Interviewer: How does a binder grip a mostly helical surface where greasy side chains lie beside a histidine and acidic groups? Our target is a putative lactose-specific phosphotransferase enzyme IIA component from Amygdalobacter.

Target sequence: MDDLELIFCQIIAQAGTAKSNYIEAMRCAREADFAKAESLINEANPAFMKAHEAHRELLVKEADGEKIPFSLLLMHAEDQLNSAEIFKTISEETLATMCTLLAKK

Starting nanobody, numbered sequentially along its chain: EVQLVESGGGLVQAGESLRLSCAASGSDSPIDVMGWYRQPPGKQREGVAAINRGGNTAYAESVKGRFAISKANAKNTVYLQMNSLRPEDTAVYYCKVLLGAAQYWGQGTQVTVSS

The two are predicted to dock like this:
Amino acid sequence: MDDLELIFCQIIAQAGTAKSNYIEAMRCAREADFAKAESLINEANPAFMKAHEAHRELLVKEADGEKIPFSLLLMHAEDQLNSAEIFKTISEETLATMCTLLAKK
Amino acid sequence: EVQLVESGGGLVQAGESLRLSCAASGSDSPIDVMGWYRQPPGKQREGVAAINRGGNTAYAESVKGRFAISKANAKNTVYLQMNSLRPEDTAVYYCKVLLGAAQYWGQGTQVTVSS
């Protein structure tokens, strides 16, 4: 596996870990387990940041004139990173919403 | 395990068209990305086109405007329509699919474009 493919796979793996934790946090928030939901978001954030940092390495290489070859793996890595960013925001808003609604009882 | 069956290669004249297909079987999950690579004689394998689950496409610069990738989701099948073929498009064309981080390759199909 060449060095670029290792970076692509790292983005996929880290974004996947982040997404799984963000999704589970929303499930916990639905069940009013807010402590676990917050814990899952806190576990997801480092994985999301690692994926983002690995992607930034590609941007730096490209800005330095390195040609990043066409790759299905890169396309998938960028899809997964974008998806993880969306789930980060949605999980945070879901937790806040559920906390607000259940506090009104 | 995912199995890939490629078809549609052959010998054509410059300026003509060919359509490649690749059917994926053995997966209960939707394929994440499908696409094509090619290996010209004496050269390294290079990417050609890709399509993801949402239908977003990407193309190598050398084929933009001439090649079109599409898929039939119900059949887990990807197609490559190759128009305005040139002798430099001569290569073995390989189907590739991604299921998560898992990568699966076809056996390749020869496309030869004569002048």

Designer: Every structure and binding outcome here is computed, not measured. Each replacement is made in the nanobody and compared with the parent, the best design so far.

Interviewer: G35 grazes target L72, while N52 rests on target M75 and hydrogen-bonds to D79. Does G35V+N52L help or hurt?

Designer: It's predicted to hurt badly, leaving no reliable pose. Leucine cannot make that hydrogen bond, and valine may crowd L72.

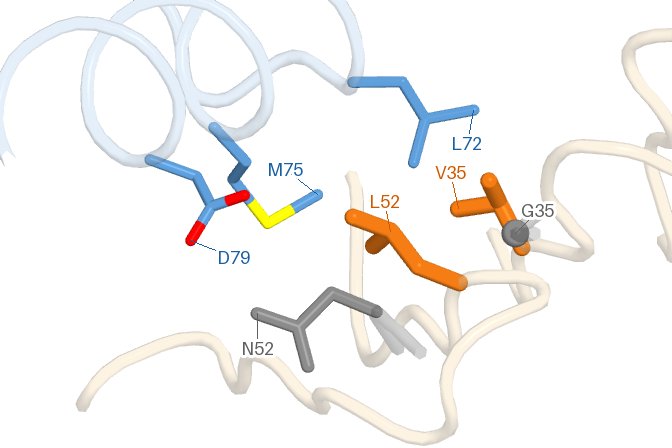
G35V+N52L near target L72, M75 and D79, with old side chains gray, new ones orange and target residues blue. Dashes in these pictures mark polar contacts in a single prediction; the discussion ignores those that don't recur across predictions.

Interviewer: V33 and L98 both contact target L72 and H76, and L98 also reaches L73. What's the likely effect of V33A+L98K?

Designer: Likely a large loss in binding, with no convincing complex. Alanine offers less surface, and lysine may put charge against the target's leucines.

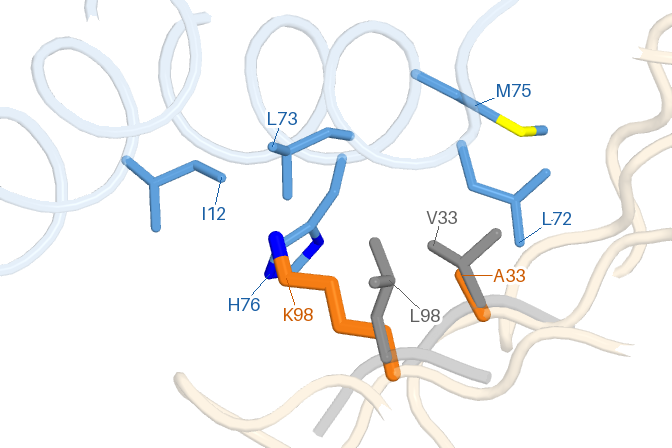
V33A+L98K on the parent's pose, near target L72, L73 and H76.

Interviewer: At those same positions, does V33Y+L98G improve affinity?

Designer: No, predicted affinity drops sharply, and the placement is uncertain. Tyrosine may be too bulky, while glycine removes a side chain and loosens CDR3.

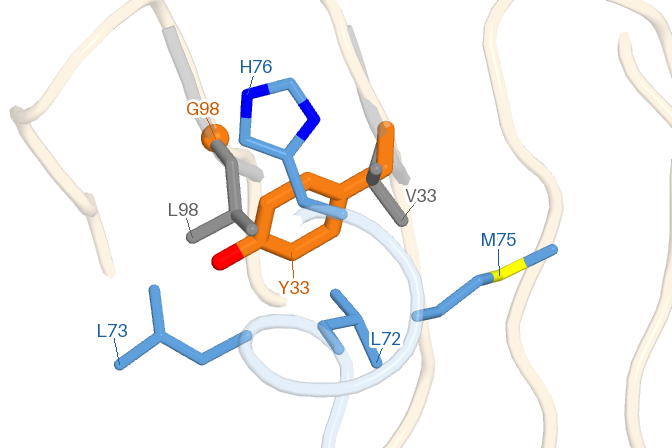
V33Y+L98G on the parent's pose, near target L72, L73 and H76.

Interviewer: D32 lies against target H76, and K96 against target L72. What's the expected outcome of D32Y+K96T?

Designer: Probably diminished binding. Both contacts survive and binder Y37 gains target F70, but binder Q103 moves from L73 to L72. That shift doesn't clearly explain the loss.

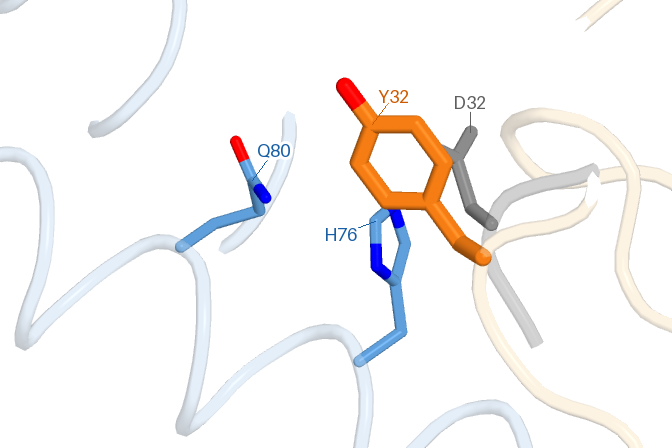
D32Y near target H76 and Q80.

Interviewer: Suppose N52W+K96D replaces the partners of target M75, D79 and L72. Is that an upgrade?

Designer: No, a large predicted downgrade, without a dependable pose. Tryptophan may not fit, and aspartate puts a carboxylate where lysine's hydrocarbon stem could cover L72.

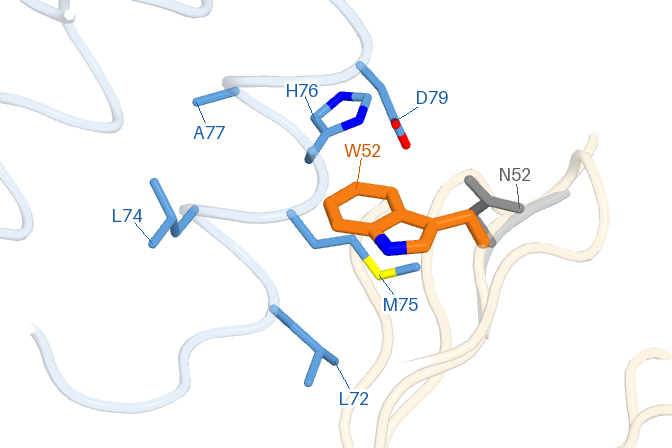
N52W on the parent's pose, near target M75, H76 and D79.

Interviewer: Y59 skims target F70. Say whether N52G+Y59I, which again changes the partner of M75 and D79, hurts or helps.

Designer: It hurts greatly in the prediction, and no clear docking emerges. Glycine cannot supply the side-chain bond to D79, though Y59I may contribute.

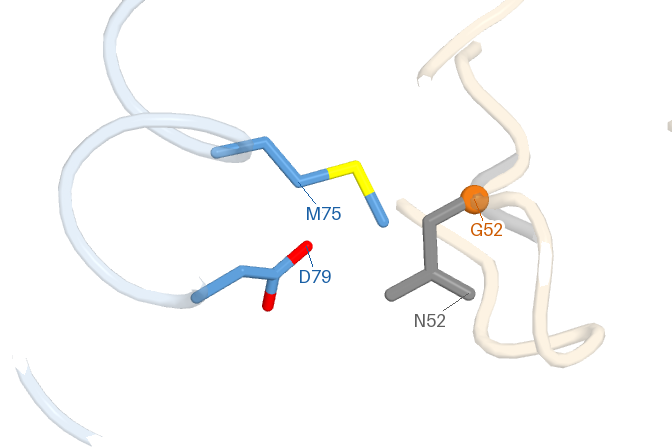
N52G on the parent's pose, near target M75 and D79.

Interviewer: A58 touches target F70, and L98 covers target L72, L73 and H76. Does A58T+L98A help or hurt?

Designer: It's predicted to help, and becomes the parent. T58 reaches both F70 and M75, while A98 only brushes L72. Binder Y37 now meets F70's ring and hydrogen-bonds to its backbone. Perhaps the nanobody settles closer there, but either replacement could be responsible.

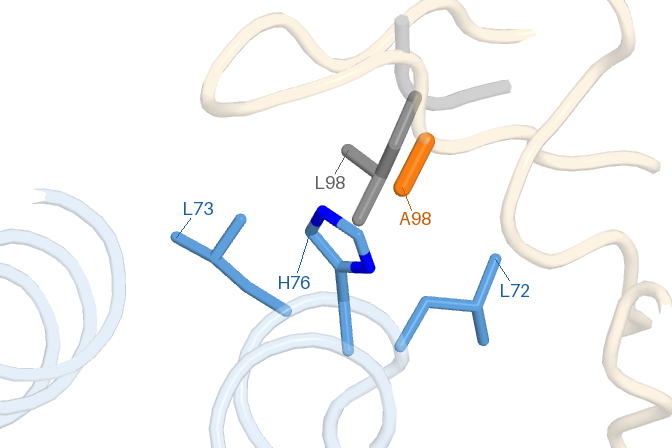
L98A near target L72, L73 and H76.

Interviewer: D32 contacts target H76, and T57 grazes target M75. What's the likely effect of D32N+T57N?

Designer: Likely a large loss. Both contacts persist and binder N52 adds packing on target D79, so the contacts leave this unexplained.

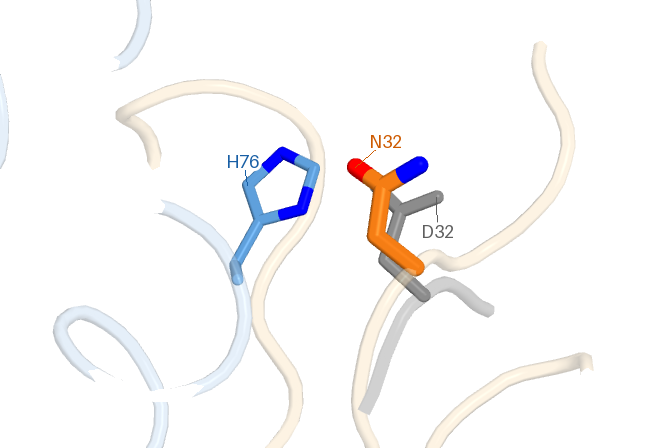
D32N near target H76.

Interviewer: I51 scarcely reaches target M75. Does I51N improve affinity?

Designer: No, predicted affinity drops, with that light contact unchanged. This position usually faces a nanobody's core, so a polar group may unsettle CDR2.

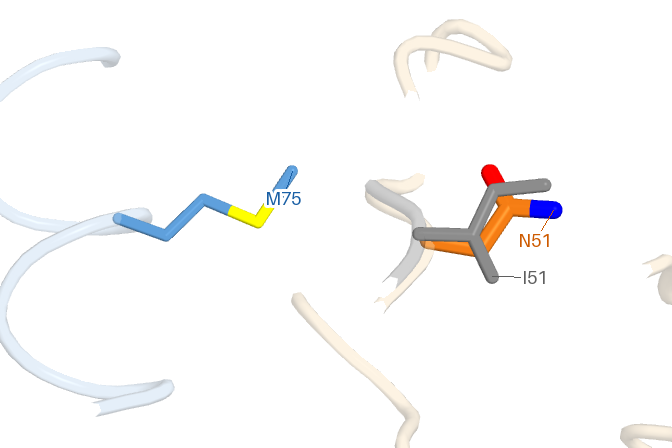
I51N near target M75.

Interviewer: V33 now contacts target L72, M75 and H76, while G100 skims I12, L73 and H76. What's the expected outcome of V33L+G100P?

Designer: Probably much diminished binding, with no trustworthy pose. Leucine could overfill the space, or proline could distort CDR3.

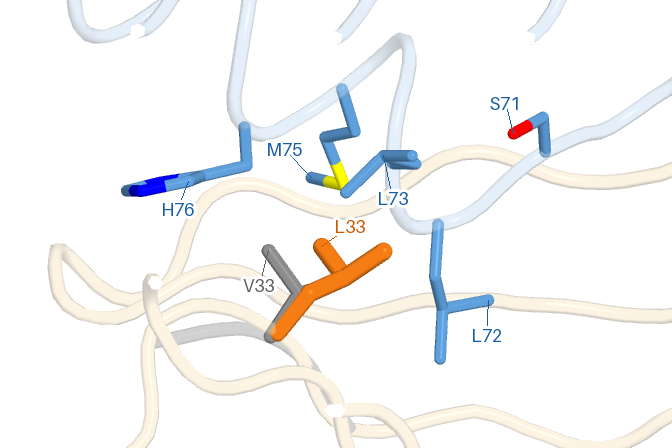
V33L on the parent's pose, near target L72, M75 and H76.

Interviewer: A50 sits against target F70 and L72, and T58 against F70 and M75. Would A50I+T58D be an upgrade?

Designer: No, a steep predicted downgrade that leaves the complex unresolved. Isoleucine may need too much room, and aspartate is a poor partner for those nonpolar groups.

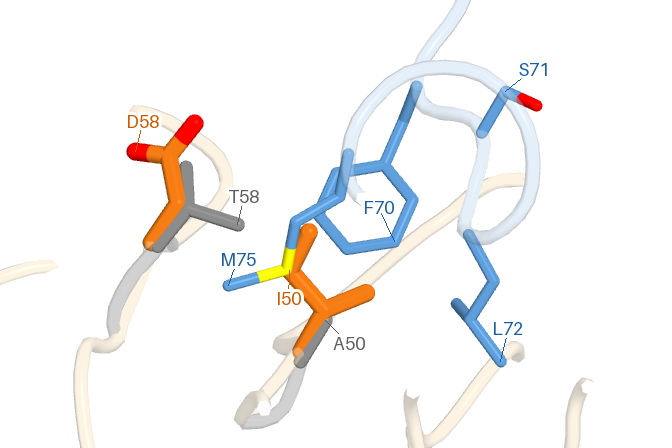
A50I+T58D on the parent's pose, near target F70, L72 and M75.

Interviewer: M34 brushes target L72, and N52 still bonds to target D79. Say whether M34T+N52D hurts or helps.

Designer: It's expected to hurt severely, with no credible pose. Aspartate keeps asparagine's shape but probably repels D79. Threonine might also disturb the nanobody's core.

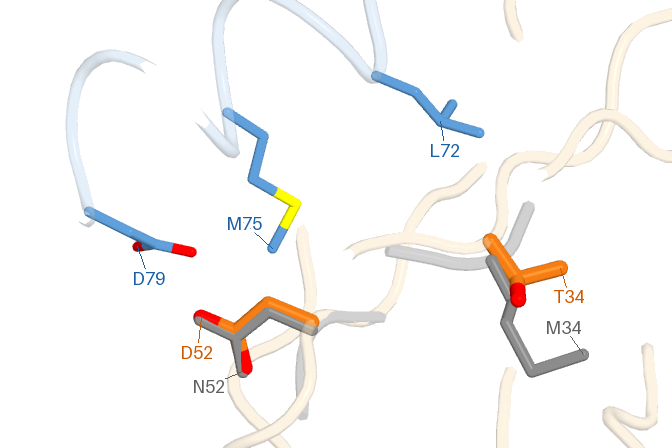
M34T+N52D on the parent's pose, near target L72, M75 and D79.

Interviewer: N56 has only a glancing contact with target M75. Does N56Y help or hurt?

Designer: Neither, in the prediction, so the parent stays. Tyrosine does lie against M75, but extra contact at this edge apparently adds little.

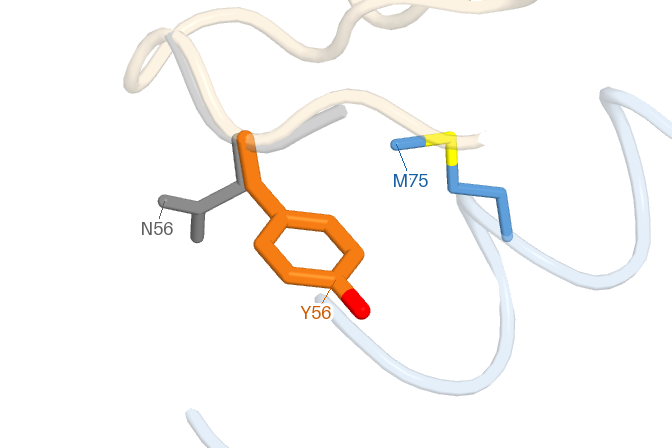
N56Y near target M75.

Interviewer: G54 has no consistent target contact, and A98 grazes target L72. What's the likely effect of G54T+A98V?

Designer: Likely a gain, and both carry forward. V98 covers L72, L73 and H76, while T54 still finds no steady partner. Valine plausibly restores nonpolar packing with less bulk than leucine, though its effect isn't isolated.

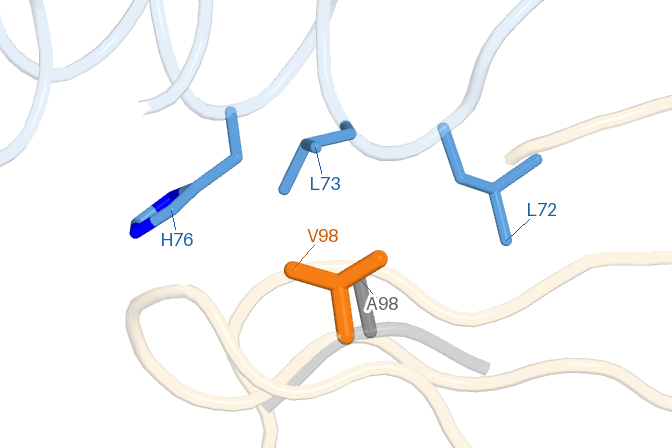
A98V near target L72, L73 and H76.

Interviewer: T54 stays clear of the target, and Q103 rests on target L73. Does T54D+Q103G improve affinity?

Designer: No, predicted affinity falls steeply, and the pose becomes unreliable. Glycine may uncover L73, and added negative charge may be unwelcome on this acidic target.

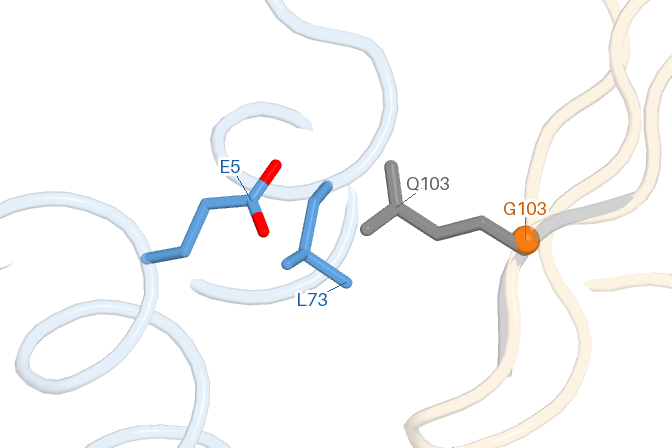
Q103G on the parent's pose, near target E5 and L73.

Interviewer: In this parent, T58 contacts just target F70. What's the expected outcome of T58K?

Designer: Probably improved binding, giving a new parent. K58 keeps F70, although binder V33 loses target M75. The contacts don't account for the gain, but lysine's stem may suit the ring while its charge complements the target's acids.

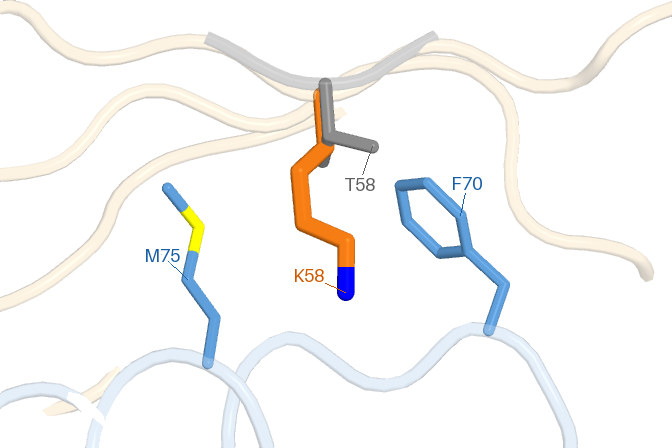
T58K near target F70 and M75.

Interviewer: A50 meets target F70 and L72, and Y59 skims F70. Would A50P+Y59I be an upgrade?

Designer: No, a large predicted downgrade. P50 adds target M75, but I59 has no steady contact and binder Y37 loses its bond to F70's backbone. Proline may distort the strand supporting this face.

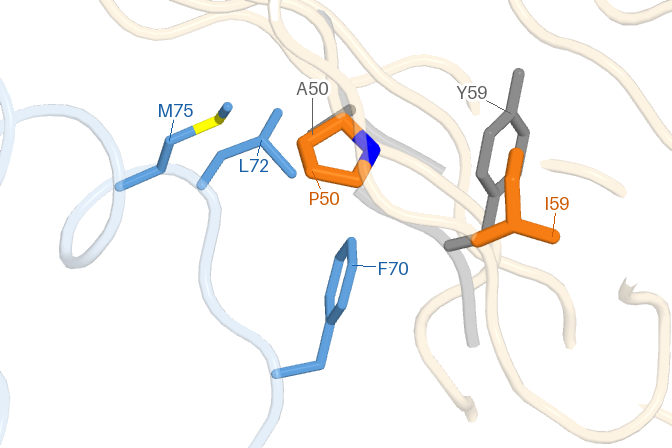
A50P+Y59I near target F70, L72 and M75.

Interviewer: D32 touches target H76, and A101 grazes target C9 and L73. Say whether D32N+A101V hurts or helps.

Designer: Neither, as modelled, so it isn't kept. N32 hydrogen-bonds to H76, V101 meets C9 and I12, binder V33 regains M75, and binder K58 forms a salt bridge with target E78. More contacts need not raise predicted affinity. D32N also looks tolerable here, casting suspicion on T57N earlier.

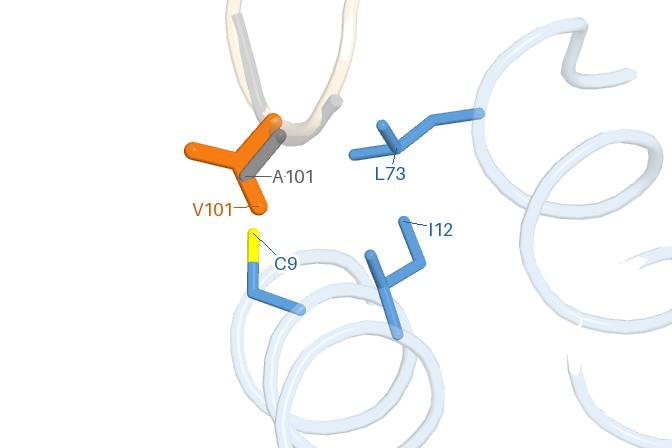
A101V near target C9, I12 and L73.

Interviewer: G35 and V97 each lightly touch target L72. Does G35A+V97S help or hurt?

Designer: It's predicted to hurt badly, with no settled pose. Even a methyl at 35 may crowd L72, or serine may weaken the base of CDR3.

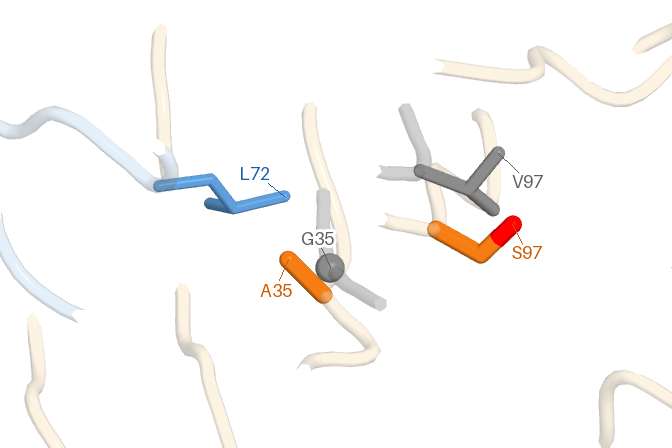
G35A+V97S near target L72.

Interviewer: Which design comes out best overall?

Designer: The one carrying G54T+A58K+L98V relative to the start. Its predicted binding is far better, and its interface is modelled with confidence.

Final sequence: EVQLVESGGGLVQAGESLRLSCAASGSDSPIDVMGWYRQPPGKQREGVAAINRTGNTKYAESVKGRFAISKANAKNTVYLQMNSLRPEDTAVYYCKVVLGAAQYWGQGTQVTVSS

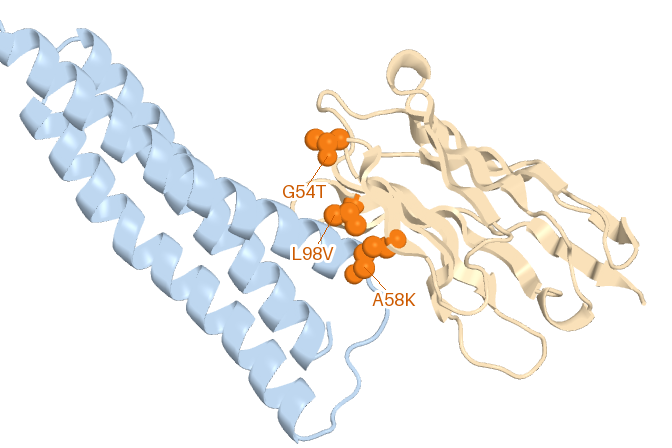
The final complex, with the target pale blue, the binder pale orange and side chains that differ from the start as orange spheres.

Interviewer: What does this target want from a binder?

Designer: The predictions favor close nonpolar cover around target L72, supplied by binder V33, Y37, A50, V98 and the stem of K96. Target F70 takes Y37, A50 and K58, with lysine preferred over threonine at 58. Target L73 meets V98 and Q103, while H76 meets D32, V33 and V98.

They also favor well-placed hydrogen bonds: binder Y37 to the backbone of target F70 and L72, Q103 to target E5, and N52 to target D79 as it rests on M75.

Keep the binder's I51 hydrophobic, and avoid extra bulk at 33, 35 and 50, replacing N52, or adding acids at the interface. Apart from I51, those warnings come from paired replacements, so the blame on any single residue remains an inference.